A binder for this site on Protein HEAT-STRESS-ASSOCIATED 32, from the nightshade family, faces a mixed chemical problem. The surface is largely helical, with proline, leucine and aromatic rings lying among charged side chains of both signs. Covering nonpolar atoms can favor binding, but covering a charge without offering it a partner is costly.

Target sequence: MATYRWKSFNDDGDRPDKPRRYGVTEMRGPHYSIFSRGLLEDVFESMGQFVDGLKFCGGSHTLMPKTYIKEVTDMAHKYNVYVNSGDWADQMLRQGPSAFKEYIEECKQLGFDTIELDVASLGLPEDTLLRYVRLIKSDGLRAKPQFSVKFNKSDIAFTGNRAFGAYVIPPPQTSEMVEDVDLLVRRAERCLEAGADMIMINADDLGRQADFLRSDMIAKIVGRLGLEKTMFEASDPKISEWFVKCYGPKVNLFVDHSQVMDLECLRGRNLGQDHSSLLGRSYFLL

Starting design, a 64-residue minibinder: MRVDYPLDVDEADELAFDIASELRDKKGYSELADEVERIFWDNWKTDSPNELYDYILDYVEENL

Modelled complex:
């Protein structure tokens, strides 16, 4: 296992050994990309100690040979990296519960550790959702229900809105999609009671800019569900920085592979930093 | 409740789940509901979904 020699210059404390219960970094895995074992091995050799999980997105695993998938999951496991098959389960559920059960068994055989359930996409009655959480757990896998929070708030910005001459693009419309966070939190709590291991919080448009974040809604989610049981998607490095500054190095994040090193530096650098500065007069949230 | 028409496995699952859901709405029956779900999914590859469902009904009646 590689040492963290450079981290000692910027780190107020050591990261716990894997598997981690907090400060989890889940990395976007193969997704319409190169299927090279060599590339993935290089990623794990250079930064595998900073990666807790690998997620297959968009059902990409269904397009790959089983032997390749098993090699990927075996490799991830060598670095103590869990493997998440993502929310493809939705497609199997639409074929019926027995198709879903067969999918779970196949995932287990291939070395996947986690299955996500996209709550919004499924449109399931709550009792049915909770049953599938229990089913995933009873088969020995981790269950990770996924909820979406929509922060579609646009200020008027004239970048690209004005064309010199006869062509003018109208300014972007400001819109806000109201999301019932109380309902989200209640449903997520029910999933955790049923045995869910983590709640995945996706926010459409979170990757645009950090200043579009609804910090009030995120604080309510973290305050009710806890930092340890929530994971947030941060597809923009500024979003990752915002989360670490507001909630500290223990926040669980799902990020692109290109962000893993920067996120690790942020976690180490910010252990002793003033986390209130990002939120103005806000206090530490622990 | 018992049925007199042939079931496929997904139909039997839906019926068993309805029983488990009703049990969960009653105080003190969450463990029985868990057992109904476990019994069904331990045997989901059955050639006889009607017999699995009937077994679950009998199991519930014996443990109410």
């Amino acid at each position: 296992m590689a040492t963290y020699r450079w981290k000692s210059f910027n780190d107020d404390g050591d990261r716990p050994d894997k598997p981690r219960r907090y400060g989890v970094t889940e990395m976007r895995g193969p997704h319409y990309s190169i299927f090279s074992r060599g590339l993935l091995e290089d990623v794990f050799e250079s930064m595998g100690q900073f990666v807790d999980g690998l997620k297959f997105c968009g059902g990409s695993h269904t397009l790959m040979p089983k032997t390749y998938i098993k090699e990927v999951t075996d490799m991830a496991h060598k670095y103590n990296v869990y493997v998440n098959s993502g929310d493809w389960a939705d497609q199997m559920l639409r074929q019926g519960p027995s198709a879903f059960k067969e999918y779970i068994e196949e995932c287990k055989q291939l070395g996947f550790d986690t299955i996500e359930l996209d709550v919004a996409s499924l449109g399931l009655p709550e009792d049915t959702l909770l049953r599938y959480v229990r089913l995933i757990k009873s088969d020995g896998l981790r269950a990770k229900p996924q909820f979406s929070v929509k922060f579609n708030k646009s200020d008027i910005a004239f970048t690209g809105n004005r064309a010199f001459g006869a062509y003018v693009i109208p300014p972007p419309q400001t819109s806000e999609m109201v999301e019932d966070v109380d309902l989200l939190v209640r449903r997520a709590e029910r999933c955790l009671e049923a045995g869910a291991d983590m709640i995945m919080i996706n926010a459409d448009d979170l990757g645009r800019q950090a200043d579009f974040l609804r910090s009030d809604m995120i604080a309510k989610i973290v305050g009710r569900l806890g930092l340890e049981k929530t994971m947030f998607e941060a597809s923009d490095p500024k979003i990752s920085e915002w989360f670490v500054k507001c909630y500290g190095p223990k926040v669980n994040l799902f990020v692109d592979h290109s962000q893993v090193m920067d996120l690790e530096c942020l976690r180490g650098r910010n252990l002793g930093q003033d986390h209130s500065s990002l939120l103005g007069r806000s206090y530490f949230l622990l | 409740m018992r049925v007199d028409y042939p079931l496929d496995v997904d139909e039997a699952d839906e019926l068993a789940f309805d029983i488990a859901s009703e049990l969960r709405d009653k105080k003190g029956y969450s463990e029985l509901a868990d057992e109904v779900e476990r019994i069904f999914w331990d045997n989901w590859k059955t050639d006889s979904p009607n017999e699995l469902y009937d077994y679950i009904l009998d199991y519930v009646e014996e443990n109410l």

At the start, the binder's first helix set Asp10 and Asp13 against target Pro97, and Phe17 against target Arg131. On its second helix, Glu37 paired with target Arg134 and Trp41 lay between target Pro97 and Leu135. Trp44, in the following loop, rested near target Lys101.

Every structure and outcome here came from a prediction model, so the effects on binding are informed guesses, not measurements. In each round, a script changed the best design so far, called the parent.

## Round 1: positions 13, 18 and 55

With p.Asp13Phe, p.Asp18Glu and p.Tyr55Ala, affinity was estimated to be higher than that of the starting design. Binder Phe13 gave up aspartate's salt bridge to target Arg131 but still touched Pro97, a natural partner for an aromatic ring. Glu18, longer than the aspartate it replaced, picked up a bridge to that arginine. Position 55, on the third helix, made no lasting contact either way. The credit could not be divided, and all three changes were kept.

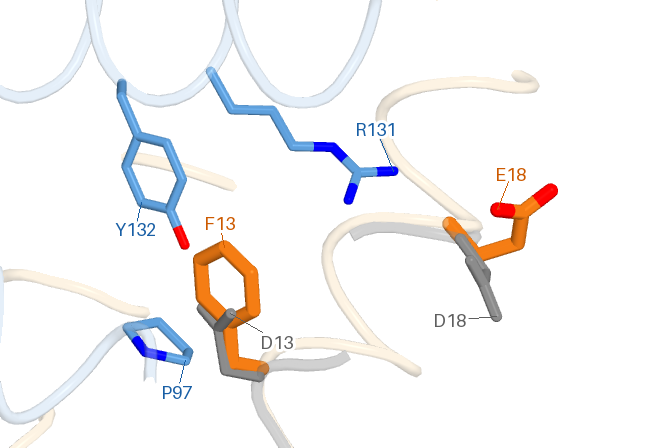
Changes p.Asp13Phe and p.Asp18Glu near target Pro97, Arg131 and Tyr132, with old side chains gray, new ones orange and target residues blue. Only one of the repeated predictions is pictured each time, with dashes for its possible hydrogen bonds; the text follows the consensus of the predictions, so the two can differ.

## Round 2: position 24

The change p.Arg24Lys was predicted to weaken binding. On the binder's first helix, Arg24 had lain against target Arg134 despite their like charges. Lysine kept the repulsion and lost the packing, perhaps because it lacks the flat guanidinium group that lets arginines stack. Arg24 stayed.

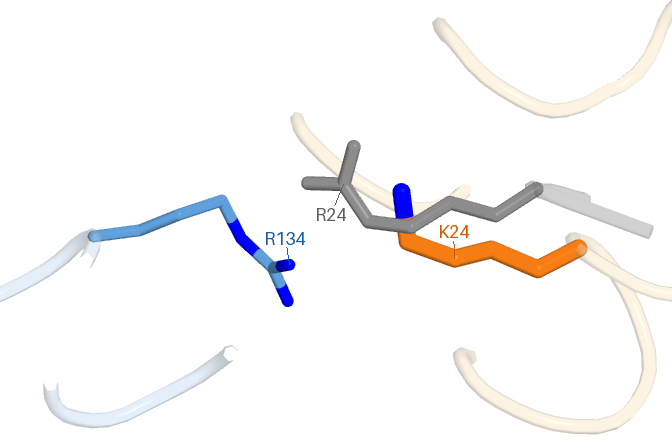
Change p.Arg24Lys beside target Arg134.

## Round 3: position 40

The p.Phe40Met variant was modelled as a stronger binder than the parent. Neither side chain at this second-helix position touched the target consistently. Elsewhere, binder Phe17 reached target Pro97 and Glu37 added a salt bridge to Arg131, while polar links to target Glu105 disappeared. Those shifts had also occurred in round 2, so they did not explain the gain. Met40 was carried forward.

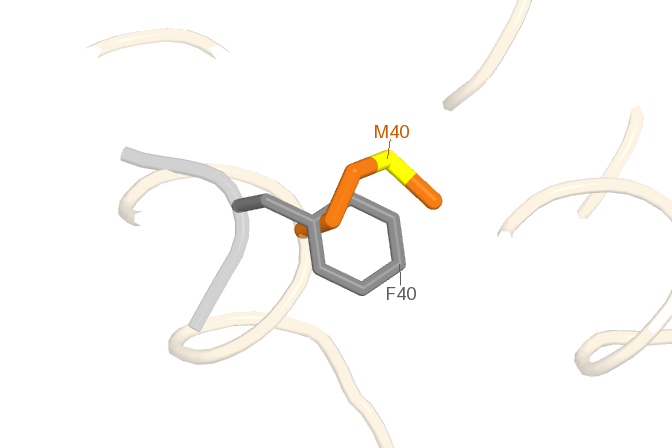
Change p.Phe40Met, with no target residue near enough to draw.

## Round 4: positions 13 and 44

Combining p.Phe13Pro and p.Trp44Thr put estimated affinity far below the parent's. Binder Pro13 still met target Pro97 but lost Ser98, and the small Thr44 no longer reached target Glu102. Two broad rings had gone, and proline may also have strained the first helix. Both changes were dropped.

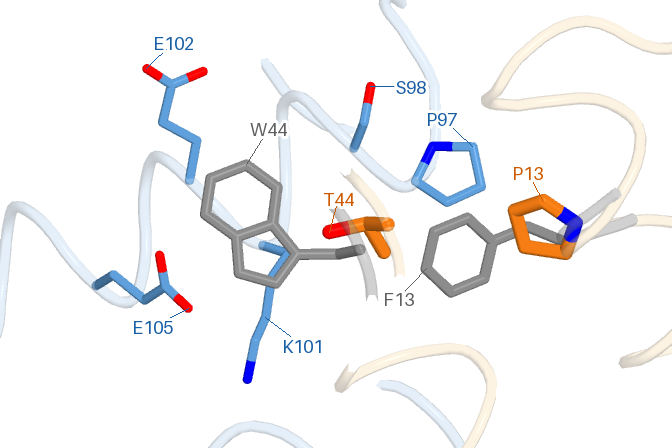
Changes p.Trp44Thr and p.Phe13Pro with target Pro97, Ser98, Lys101, Glu102 and Glu105.

## Round 5: positions 21 and 37

Together, p.Ser21Thr and p.Glu37Arg sharply weakened predicted binding, and the model could not place the binder reliably. In the parent, Ser21 had hydrogen-bonded to target Arg131, and Glu37 had bridged both Arg131 and Arg134. A positive charge facing two arginines was a likely culprit, though the branched threonine may have contributed. The parent stood.

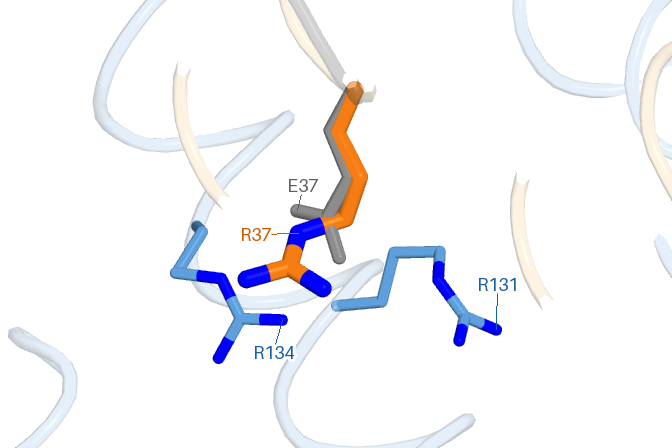
Change p.Glu37Arg, overlaid on the parent's pose, near target Arg131 and Arg134.

## Round 6: position 38

The p.Arg38Lys variant came out as a roughly equivalent binder in the model. The swap preserved a positive charge on the second helix, and neither side chain had a steady partner on the target. The parent kept Arg38.

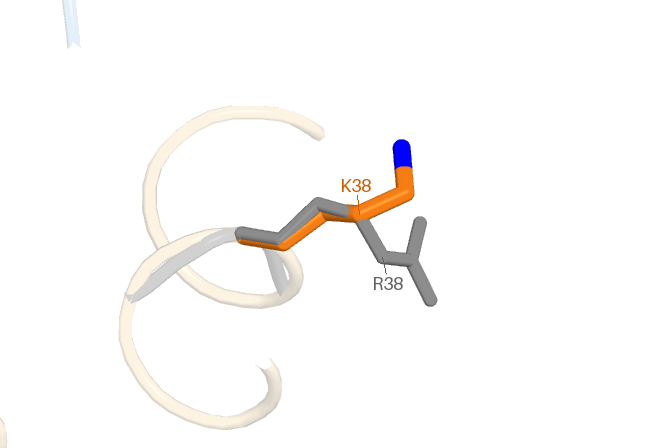
Change p.Arg38Lys, with the parent overlaid on the new pose and no target residue within drawing range.

## Round 7: positions 37 and 41

For p.Glu37Gln with p.Trp41Phe, estimated affinity was much lower than the parent's. Binder Glu37 had paired with the two target arginines, and Trp41 had touched target Pro97, Lys101, Arg131, Tyr132 and Leu135. The variant docked differently, with Gln37 on target Tyr247 and Phe41 near target Val222 and Leu227. Removing a charge while shrinking the ring probably left too little to hold the original site. Neither change was kept.

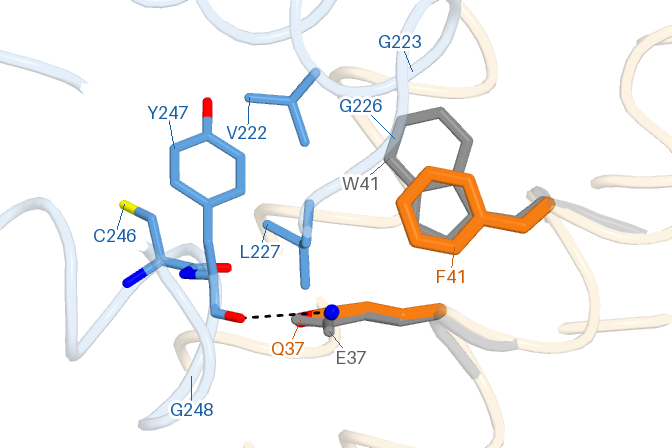
Changes p.Trp41Phe and p.Glu37Gln near target Val222, Leu227 and Tyr247, with the parent overlaid on the new pose.

## Round 8: positions 13, 24 and 37

The trio p.Phe13Trp, p.Arg24Val and p.Glu37Leu was predicted to weaken binding greatly, and no dependable complex emerged. Leucine could not replace binder Glu37's salt bridges, valine shortened the side chain facing target Arg134, and tryptophan may have crowded target Pro97 and Ser98. Their separate effects were unknown, and all were discarded.

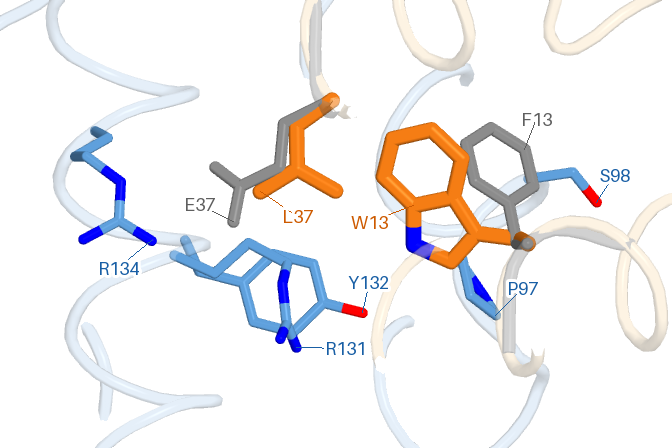
Changes p.Phe13Trp and p.Glu37Leu, overlaid on the parent's pose, with target Pro97, Ser98, Arg131, Tyr132 and Arg134.

## Round 9: positions 37 and 38

The variant with p.Glu37Asp and p.Arg38Lys was computed to bind more strongly than the parent. The shorter binder Asp37 kept the bridge to target Arg131, while binder Asp34 took over pairing with Arg134. Lys38 now hydrogen-bonded to target Ser138 and formed a salt bridge with Asp139, where arginine had made no steady contact.

Since lysine alone had made little difference, the shorter acid may have let the helix settle with Lys38 in reach of those partners. Asp37 was never tried alone. Both changes entered the parent.

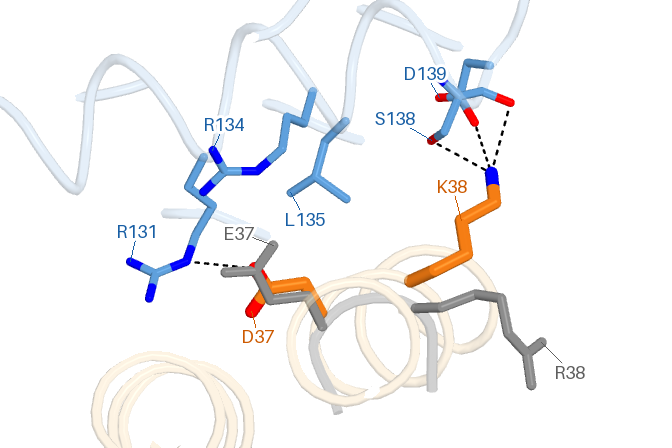
Changes p.Glu37Asp and p.Arg38Lys with target Arg131, Arg134, Leu135, Ser138 and Asp139.

## Round 10: position 38

With p.Lys38Glu, estimated affinity fell below the parent's. Binder Glu38 lost all of lysine's contacts with target Ser138 and Asp139, as might be expected of an acid facing another acid. A new bridge from binder Arg24 to target Asp127 apparently did not compensate. Lys38 was retained.

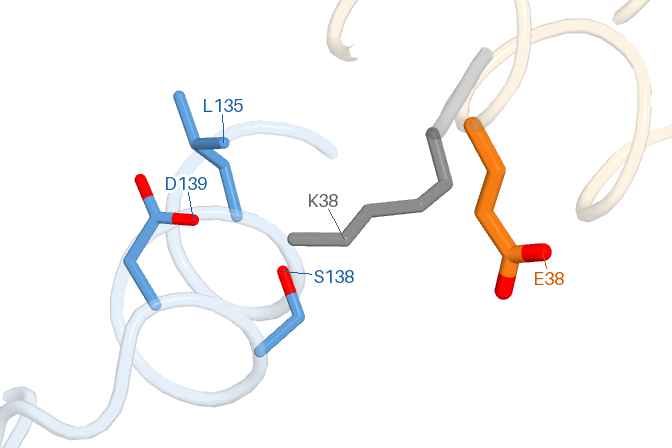
Change p.Lys38Glu near target Leu135, Ser138 and Asp139.

## Round 11: positions 10, 13 and 37

Making p.Asp10His, p.Phe13Gly and p.Asp37Met at once severely weakened modelled binding and left the pose uncertain. Binder Asp10 had hydrogen-bonded to the side chain and backbone of target Ser98, Phe13 had covered Pro97, and Asp37 had paired with Arg131. Losing both carboxylates and the ring may have loosened both helices' hold. The parent was unchanged.

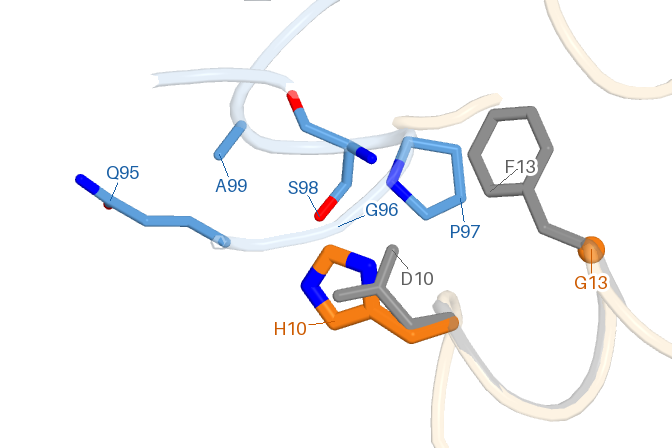
Changes p.Asp10His and p.Phe13Gly, overlaid on the parent's pose, beside target Gly96, Pro97 and Ser98.

## Round 12: positions 13, 17 and 44

The p.Phe13Tyr, p.Phe17Tyr and p.Trp44Gln variant was a far weaker binder in the prediction, with no trustworthy placement. The binder's two phenylalanines had shared target Pro97, with Phe17 also touching Arg131 and Leu135, and added hydroxyls may have been hard to accommodate there. Glutamine also removed the broad ring lying on target Lys101, Glu102 and Glu105. None was adopted.

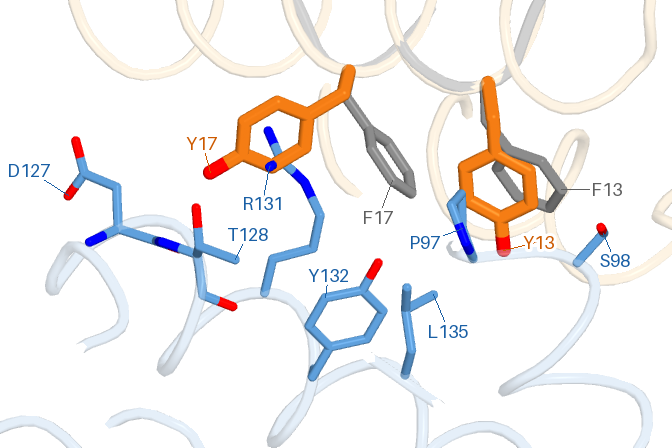
Changes p.Phe17Tyr and p.Phe13Tyr, overlaid on the parent's pose, near target Pro97, Arg131, Tyr132 and Leu135.

## Round 13: position 41

For p.Trp41Leu, affinity was estimated to be far lower than the parent's. Binder Trp41 had nestled among target Phe100, Lys101, Ile104, Tyr132 and Leu135 and hydrogen-bonded to Asp139. Leucine retained only Lys101 and Leu135, the pose shifted, and binder Phe17 lost contacts too. The pocket seemed to need tryptophan's size, and possibly its ring NH, beyond mere hydrophobicity. Trp41 stayed.

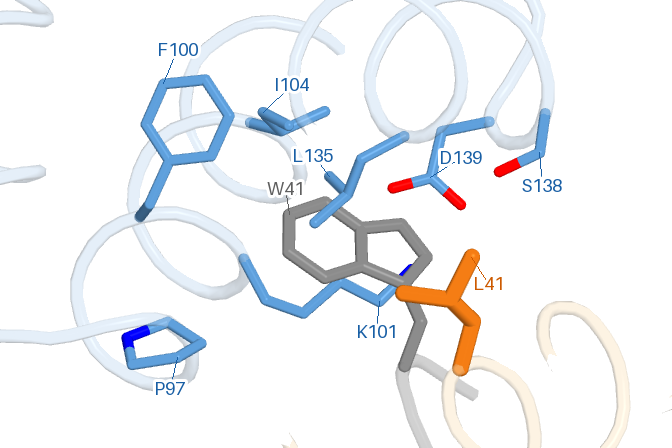
Change p.Trp41Leu amid target Phe100, Lys101, Ile104, Leu135 and Asp139.

## Round 14: positions 10 and 41

The pair p.Asp10Ile and p.Trp41Asp drastically weakened predicted binding, leaving no credible pose. The binder's Ile10 side chain could not hydrogen-bond to target Ser98, and Asp41 would have put a small acid in a largely nonpolar pocket beside target Asp139. Either could have been damaging, and both were dropped.

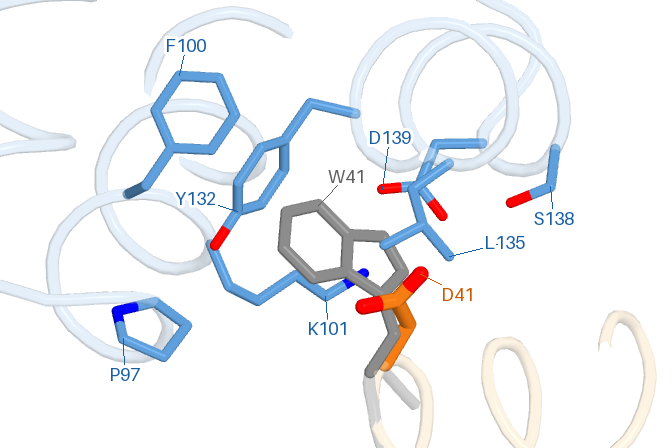
Change p.Trp41Asp, overlaid on the parent's pose, among target Phe100, Lys101, Tyr132, Leu135 and Asp139.

## What the target wants

The best design came from round 9 and carried p.Asp13Phe, p.Asp18Glu, p.Glu37Asp, p.Arg38Lys, p.Phe40Met and p.Tyr55Ala. It had a confidently modelled interface and was predicted to bind far better than the start.

Final sequence: MRVDYPLDVDEAFELAFEIASELRDKKGYSELADEVDKIMWDNWKTDSPNELYDAILDYVEENL

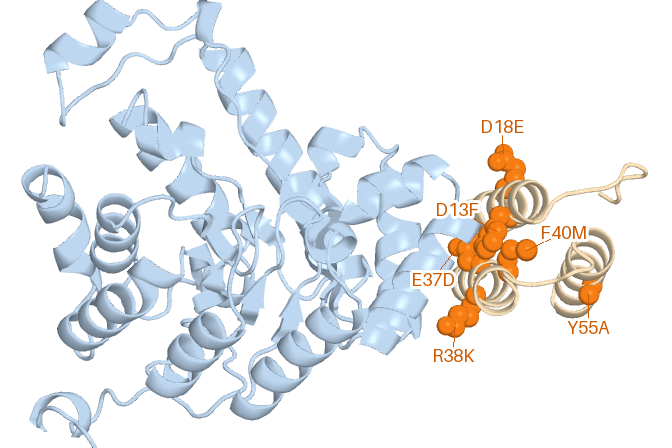
The final complex, with the target pale blue, the binder pale orange and side chains that differ from the start as orange spheres.

The predictions favored an aromatic center with matched charges around it. Binder Trp41 filled the pocket by target Phe100, Ile104 and Leu135, and had the clearest individual support. Phe13 and Phe17 covered target Pro97, and Trp44 lay across target Lys101, though these three were only ever changed alongside others.

Around the rings, the models favored binder acids at 34 and 37 facing target Arg134 and Arg131, and Lys38 facing target Asp139 when Asp37 was present. Binder Asp10 and Ser21 supplied hydrogen bonds to target Ser98 and Arg131. Arginine was preferred to lysine at 24, and methionine to phenylalanine at 40 despite no steady contact.

The predictions argued against shrinking binder Trp41 or placing an acid at 38. Less directly, they warned against removing the negative charge at 10 or 37, or replacing the other contacting rings, since every combination that did so fared far worse.